Edits to a minibinder against dTTP/UTP pyrophosphatase

The target is dTTP/UTP pyrophosphatase from a Gammaproteobacteria bacterium.

Target sequence: MKTRIVLASASARRRDLMRQAGFDFRISPADIDETPHPGETPCDLVLRLALGKARAVAGKAACSGQDDRRVVVVGADTVVVSPSGDVFGKPTDRDNFLAMFRTLAGRRHRVLTGVAVVAGGRSRTALAEAGVTLRDVPEPEMAAYWATGEPRDKAGGYGLQGLGAIFVRAIEGSPSAVIGLPLDELERLLTEIGVETWRFRGPRRQRRRNGAGSKLES

Starting binder sequence: GYKFVDVMVNVDLEEIKKMSDDEIVQIMLEGFIEKYGKEVISFEELKKFKDSFLLTPSGQLYMAVWVPEN

Co-folded model of the target and the binder:
């Protein structure tokens, strides 16, 4: 059966993970109200937002005719839970970033990522939790990291798949969940909803499929 | 056009296990009516999405959907 996968995220990290996993997909960013409800736990929040994003994009899919061409939408949401239990999203500005990073540096924190897969009237969700320990980071280094721009679009102000890796001392759990899309859980959800995931990963042509220019010969 | 609507309803996790699909759909329909002040989606339309309802670990029942403009 022919499957069209749509990633309901503008995140370059999630796009790169989808490519790394060998998928052929389109990107259709979601635009939903991400405001936490009063009393909403971090686990409930990321599950709700992952599903909400996938649902918003699924309703906009132009291929909703009677043939239902197996459009499958992937949604995700990531938060960082500080050692003190505060929920961190993306930094709003430099001062906010520095305050977040002071809380995380030299300590263990949690990264929670919700993943949702939506196909027609069906959905599956999963929650991934990882523990991340950062090394000590001097204040001038935090400021230098902010100046690169890398922190701006990342929960907790850092990303494992870039320069932020230099701060990470240890990970407990899925590294891809820390990055923003738990590939182990995504594989399971896609399989459960009937996607033949290994059909995307053919021998020779799969390496060129995504057209992302990921074939950097170095 | 179309409008994206959602609802979250607190439920008792042990009670929801005993409910039929129609009872669960009715709870969600009443949630939408309470939030939006009117029937923004019919029972039959909402029932088509029953397999897309999210039940969170803390007992929140959630759904989001596009509906015709009011």
């Amino acid at each position: 059966m022919k499957t069209r996968i749509v990633l309901a995220s503008a995140s370059a990290r999630r796009r790169d993970l989808m490519r790394q996993a060998g998928f052929d997909f389109r990107i259709s960013p979601a635009d939903i109200d991400e405001t936490p409800h009063p009393g909403e736990t971090p686990c409930d929040l990321v599950l709700r937002l992952a599903l909400g994003k996938a649902r918003a994009v699924a309703g906009k899919a132009a291929c909703s005719g009677q043939d239902d061409r197996r459009v499958v939408v992937v949604g995700a949401d990531t938060v960082v839970v500080s050692p003190s239990g505060d929920v961190f999203g993306k930094p709003t500005d430099r001062d906010n970033f520095l305050a977040m990073f002071r809380t995380l540096a030299g300590r263990r924190h949690r990264v929670l990522t919700g993943v949702a897969v939506v196909a027609g009237g069906r959905s599956r969700t999963a929650l991934a939790e990882a523990g991340v320990t950062l090394r000590d980071v001097p204040e001038p280094e935090m400021a230098a990291y902010w100046a690169t721009g890398e922190p701006r679009d990342k929960a907790g102000g850092y990303g494992l798949q870039g320069l932020g890796a230099i701060f990470v001392r240890a990970i407990e759990g899925s590294p891809s969940a820390v990055i923003g899309l738990p590939l182990d859980e995504l594989e399971r959800l896609l399989t459960e909803i009937g996607v033949e995931t290994w059909r995307f990963r053919g021998p020779r042509r799969q390496r060129r499929r995504n057209g992302a220019g990921s074939k950097l010969e170095s | 056009g179309y409008k994206f609507v959602d609802v979250m309803v607190n439920v008792d996790l042990e009670e929801i296990k005993k409910m039929s699909d129609d009872e669960i759909v009715q709870i969600m329909l009443e949630g939408f009516i309470e939030k939006y002040g009117k029937e923004v989606i019919s029972f039959e339309e909402l029932k088509k999405f029953k397999d897309s309802f999210l039940l969170t670990p803390s007992g929140q029942l959630y759904m989001a959907v596009w509906v015709p403009e009011n």

All structures and effects described here are computed predictions, and no binding was measured.

1. The binder receives P57N and A64G. Its loop residue Pro57 rests against target Leu47, and the backbone of Ala64, in the third strand, hydrogen-bonds to target Arg55. Predicted affinity falls sharply, and the variant cannot be placed reliably on the target. Both edits allow more backbone freedom, which may loosen the binding surface, but their effects cannot be separated.

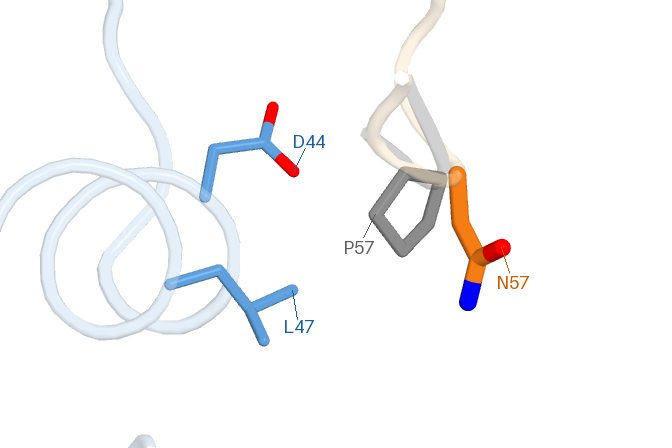
P57N overlaid on the earlier pose near target Asp44 and Leu47, with the old side chain gray, the new one orange and target residues blue. Each close-up shows one of several predicted models, with close polar atoms joined by dashes; the text goes by what most predictions agree on, which may be fewer bonds.

2. S58A and Y62F each remove a hydroxyl from the binder. Ser58, in a loop, hydrogen-bonds to target Asp44, while Tyr62, in the third strand, lies against target Arg48. Predicted binding is greatly reduced, with no dependable pose. Alanine cannot reproduce the serine's bond to the carboxylate, though either edit could be responsible.

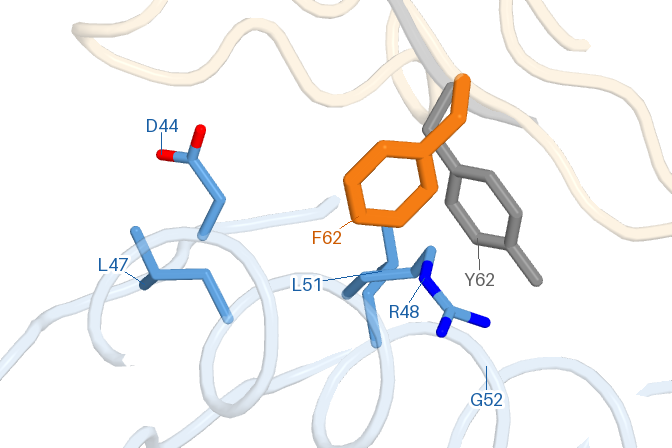
Y62F superimposed on the earlier pose, with target Asp44, Leu47, Arg48, Leu51 and Gly52.

3. F4M is paired with Y62V. Binder Phe4, in the first strand, contacts target Ile32, Arg55 and Ala56, and Tyr62 contacts target Arg48. The variant is expected to be a much weaker binder, and its position is uncertain. Flexible methionine and short valine probably cannot replace the broad faces of the rings.

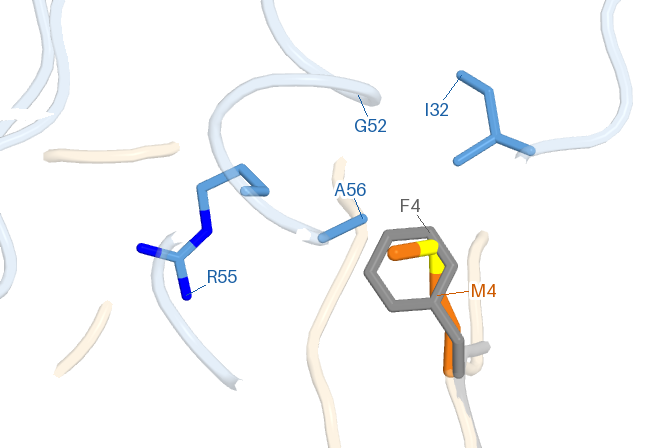
F4M overlaid on the earlier pose, with target Ile32, Gly52, Arg55 and Ala56.

4. F4Y adds a hydroxyl to the binder ring that sits against target Ile32, Arg55 and Ala56. Predicted affinity falls. Tyr4 hydrogen-bonds to the backbone of target Gly52 and still touches Ala56, but gives up Ile32 and Arg55. Binder Ser52 also loses its bond to the backbone of target Arg122. Accommodating the hydroxyl seems to cost more in packing than the new bond returns.

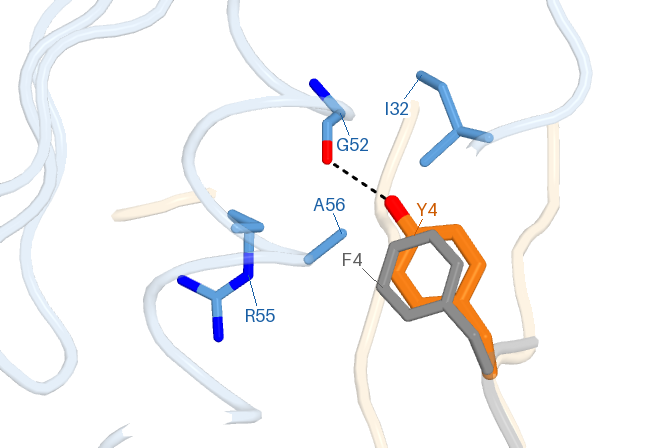
F4Y among target Ile32, Gly52, Arg55 and Ala56.

5. This trial combines S52F and L54D. Binder Ser52, in a loop, hydrogen-bonds to the backbone of target Gly121 and Arg122, and through its own backbone to Ser123. Binder Leu54, in the second strand, nestles among target Leu47, Arg48, Leu51 and Thr125. Predicted binding is severely reduced, and no clear pose emerges. Losing the serine hydroxyl or burying a charge against leucines could each explain this.

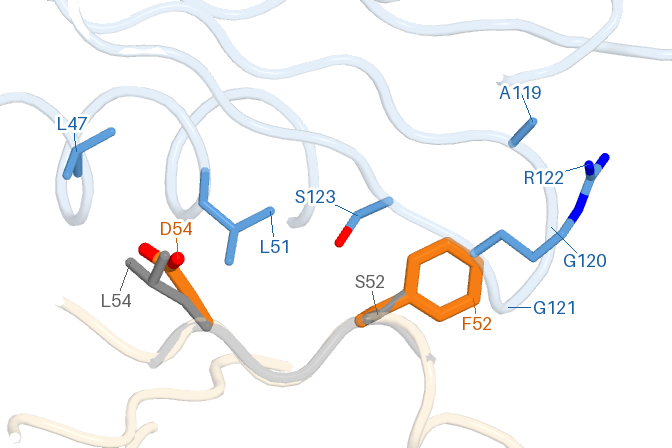
S52F and L54D superimposed on the earlier pose, with target Leu47, Leu51 and Ala119 through Ser123.

6. T56N replaces binder Thr56, a second-strand residue that both touches and hydrogen-bonds to target Asp44. Predicted affinity falls steeply, leaving no trustworthy pose. Asparagine can also donate hydrogen bonds, so the site probably depends on threonine's particular reach and branched, strand-favoring shape.

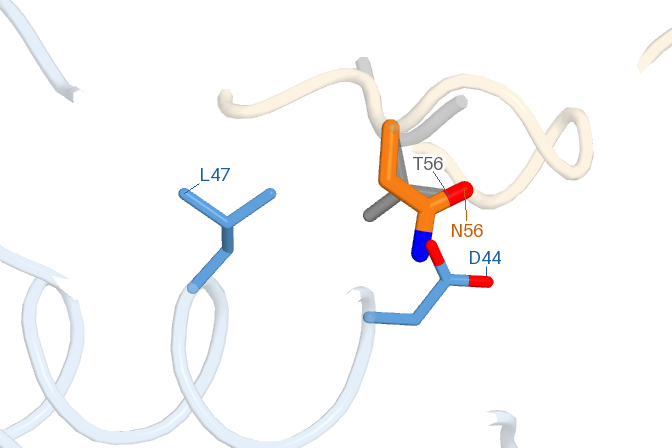
T56N overlaid on the earlier pose, beside target Asp44 and Leu47.

7. The edits are F49Y and Q60M. Binder Phe49, in the third helix, leans on target Arg55 and Gly121, whereas Gln60, in the third strand, only grazes target Glu40 and Asp44. Predicted binding is improved, and both edits are carried forward. Tyr49 keeps the old ring's partners, Met60 settles against Asp44, and binder Ser52 gains contact with target Arg122. Closer packing may underlie the gain, but neither edit is tested alone.

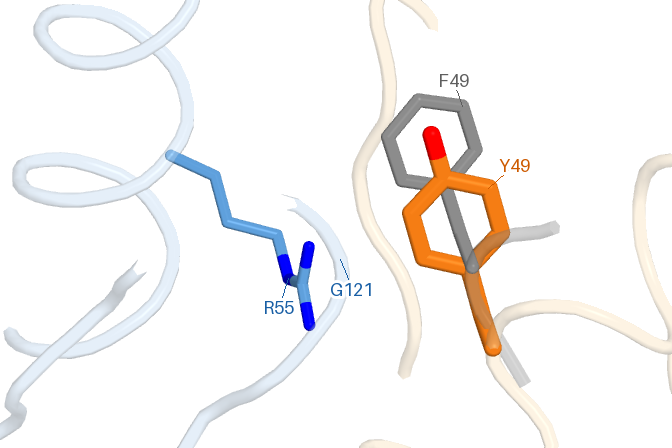
F49Y with target Arg55 and Gly121.

8. S52K alters binder Ser52, which in the best design so far hydrogen-bonds to the backbone of target Gly121 and Ser123 and fits against Arg122 and Ser123. A far weaker binder is expected, and the model finds no convincing placement. Lysine, like phenylalanine earlier, is probably too large for a spot where a short hydroxyl side chain meets the target backbone.

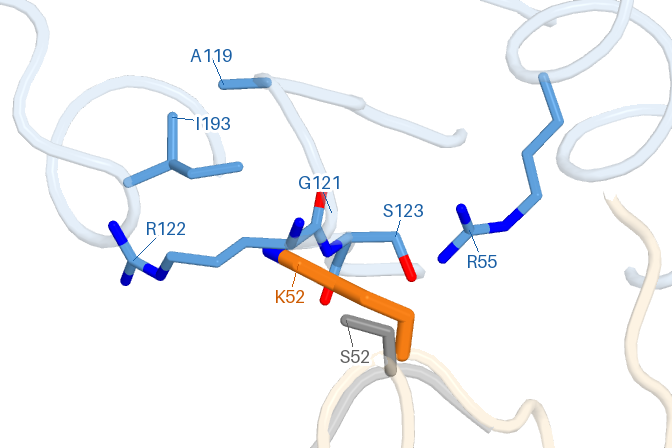
S52K superimposed on the earlier pose, with target Arg55, Ala119, Gly121, Arg122, Ser123 and Ile193.

9. M8F and D51E enlarge two binder residues. Met8, in the first strand, contacts target His37, and Asp51, in a loop, brushes target Ser123. Predicted affinity falls markedly, and the pose becomes unreliable. The modest original contacts do not explain so large a loss, although crowding at either position is possible.

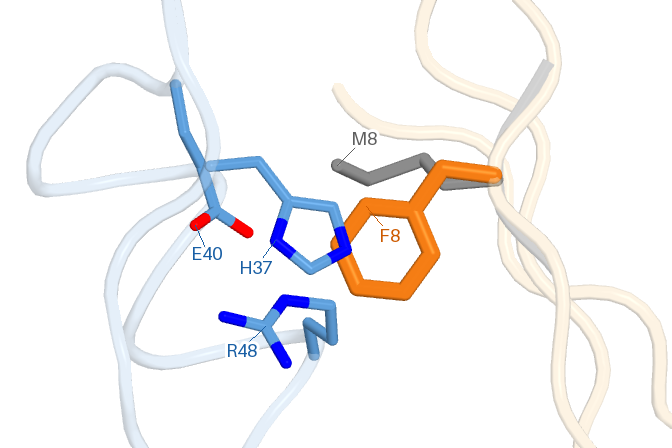
M8F overlaid on the earlier pose, near target His37, Glu40 and Arg48.

10. Y62H and W66E both change the binder's third strand. Tyr62 now covers target Arg48 and Leu51, while Trp66 hydrogen-bonds to the backbone of target Ala56 and lies against Ala56 and Gly59. Predicted binding is strongly reduced, with no credible pose. Both replacements are smaller and more polar, and glutamate lacks the indole NH donor, so either may weaken the hold on this target helix.

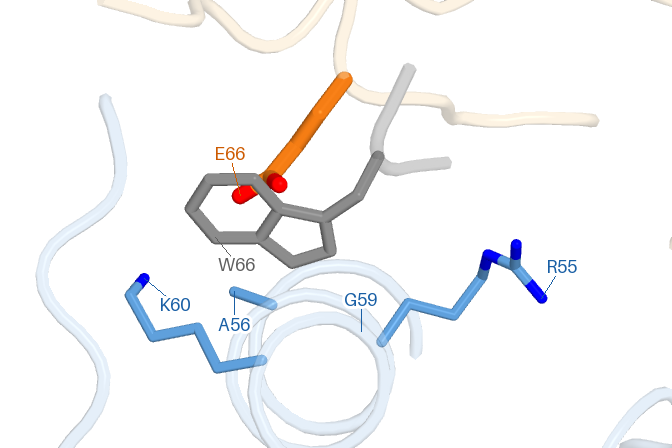
W66E with target Arg55, Ala56, Gly59 and Lys60.

11. M63I changes binder Met63, a third-strand residue resting on target Arg55. Predicted affinity rises, and this variant becomes the best design so far. Ile63 makes only slight contact with Arg55, and binder Ser52 no longer presses on target Arg122, so the contacts do not account for the gain. Isoleucine's preference for strands may help steady the binder's sheet.

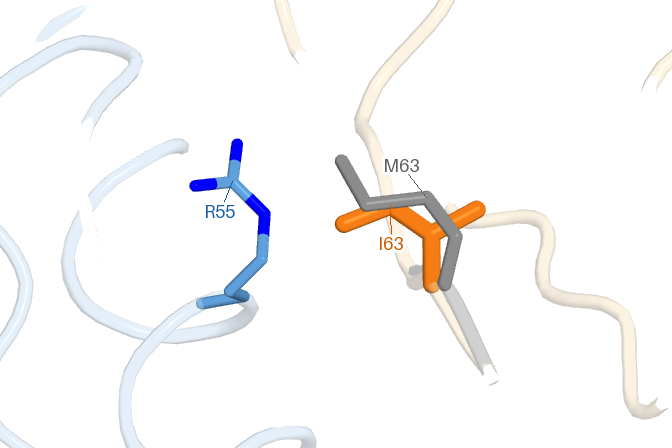
M63I beside target Arg55.

12. F4L is made together with Y62F. Binder Phe4 contacts target Ile32, Arg55 and Ala56, and Tyr62 contacts target Arg48 and Leu51. The result is expected to be a much weaker binder. Leu4 reaches only Ala56, Phe62 keeps the tyrosine's partners, and binder Met60 loses its contact with Arg48. Poorer packing at position 4 is a plausible cause, but the missing hydroxyl may also matter, since the other variant carrying Y62F fares badly too.

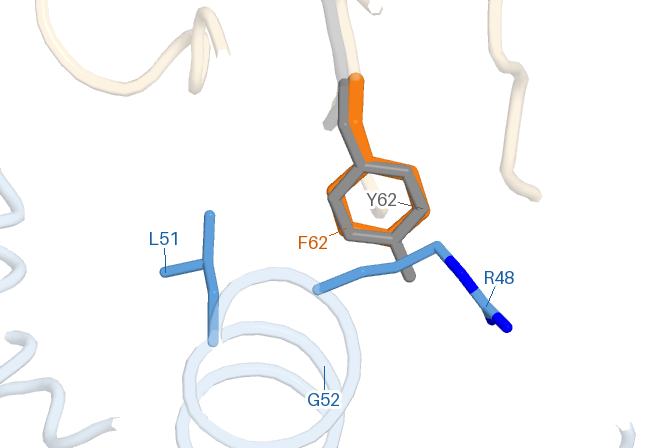
Y62F with target Arg48, Leu51 and Gly52.

13. M8A and M28I replace two binder methionines. Met8 touches target His37, and Met28, in the second helix, has no consistent target contact. Predicted binding is improved, so both edits are retained. Ala8 scarcely reaches His37, and Ile28 also makes no lasting contact. The contacts offer no explanation beyond suggesting that packing on His37 is dispensable. Reduced bulk at position 8 or altered packing within the binder might contribute.

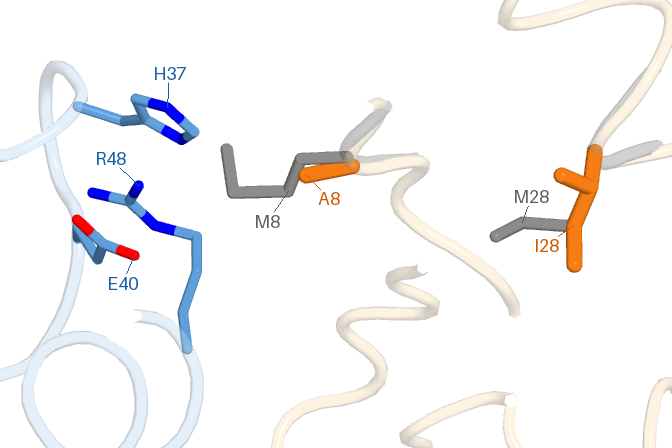
M8A and M28I, with target His37, Glu40 and Arg48 drawn.

14. The binder receives L54Y and Y62Q. Leu54 sits among target Leu47, Leu51 and Thr125, and Tyr62 lies over target Arg48 and Leu51. Predicted affinity falls sharply, and no pose can be assigned with confidence. Tyrosine may overfill the leucine's site, and glutamine offers no ring to cover Leu51, but their separate costs are unknown.

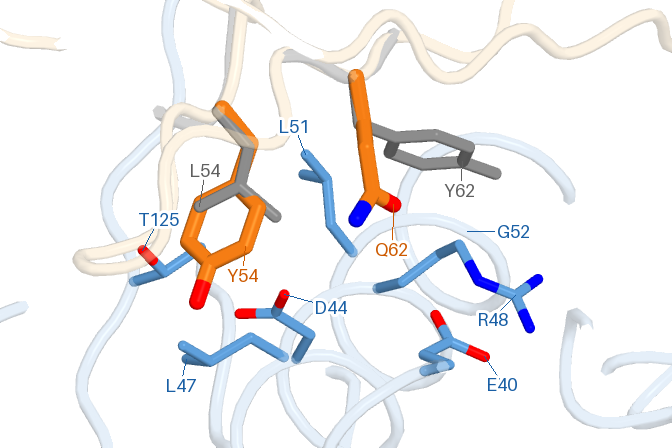
L54Y and Y62Q overlaid on the earlier pose, with target Glu40, Asp44, Leu47, Arg48, Leu51, Gly52 and Thr125.

15. Y62K alone replaces the binder ring lying on target Arg48 and Leu51. Predicted binding is greatly reduced, and the binder has no well-defined placement. Lysine removes the aromatic face and would bring a positive charge close to Arg48. Together with the other variants at this position, this suggests a need for tyrosine's shape and perhaps its hydroxyl.

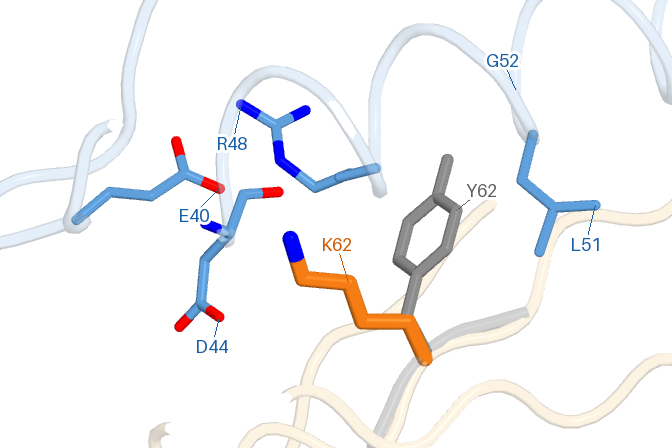
Y62K superimposed on the earlier pose, with target Glu40, Asp44, Arg48, Leu51 and Gly52.

16. K48Q accompanies T56H. Binder Lys48, in the third helix, just skims target Gly121, while Thr56 touches and hydrogen-bonds to target Asp44. This variant is expected to be a far weaker binder, and its pose is unresolved. T56H is the likelier cause, because asparagine alone is costly here and histidine also lacks threonine's compact shape and hydroxyl. An effect of K48Q is not excluded.

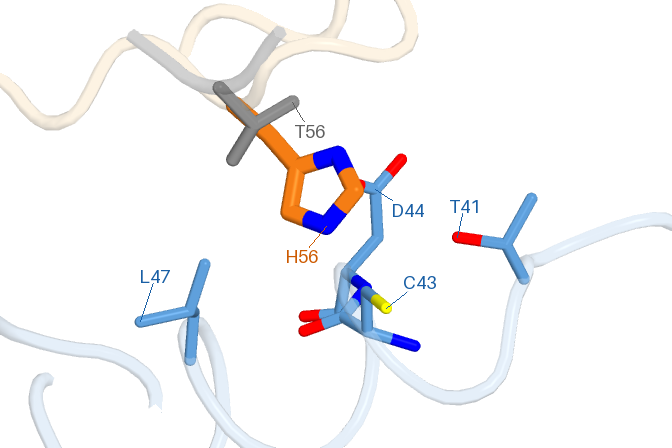
T56H overlaid on the earlier pose, with target Thr41, Cys43, Asp44 and Leu47.

The best design overall comes from trial 13 and carries M8A, M28I, F49Y, Q60M and M63I. Its interface is modelled with confidence, and it is expected to be a much stronger binder than the starting design.

Final binder sequence: GYKFVDVAVNVDLEEIKKMSDDEIVQIILEGFIEKYGKEVISFEELKKYKDSFLLTPSGMLYIAVWVPEN

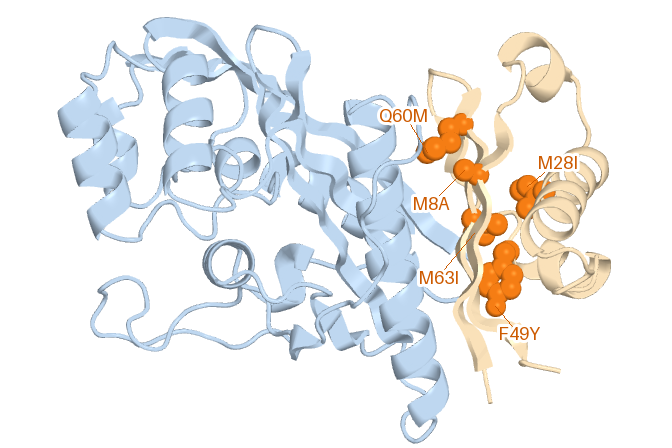
The final complex, with the target pale blue, the binder pale orange and side chains that differ from the start as orange spheres.

The predictions favor a binder that covers the target's helical surface from Asp44 to Gly59 with hydrophobic side chains. Binder Phe4 spans target Ile32, Arg55 and Ala56, Leu54 fits against Leu47, Leu51 and Thr125, and Tyr62 covers Arg48 and Leu51. Binder Tyr49 rests on target Arg55, Met60 on Asp44 and Arg48, and Trp66 on Ala56 and Gly59.

Small hydroxyl side chains are favored at the polar anchors: binder Thr56 and Ser58 for target Asp44, and binder Ser52 for the target backbone from Gly121 to Ser123. The binder also hydrogen-bonds to target Ser123 and Arg55 through the backbones of Asp51 and Ala64, and to target Ala56 through Trp66.

Single edits argue most directly against a hydroxyl on binder Phe4, lysine at 52 or 62, and asparagine at 56. Paired edits also caution against charge or bulk at 54 and against losing the rings at 4 and 66. The predicted gains come from leaving these anchors intact while changing supporting positions, with strand-favoring isoleucine at 63 the only gain traced to a single edit.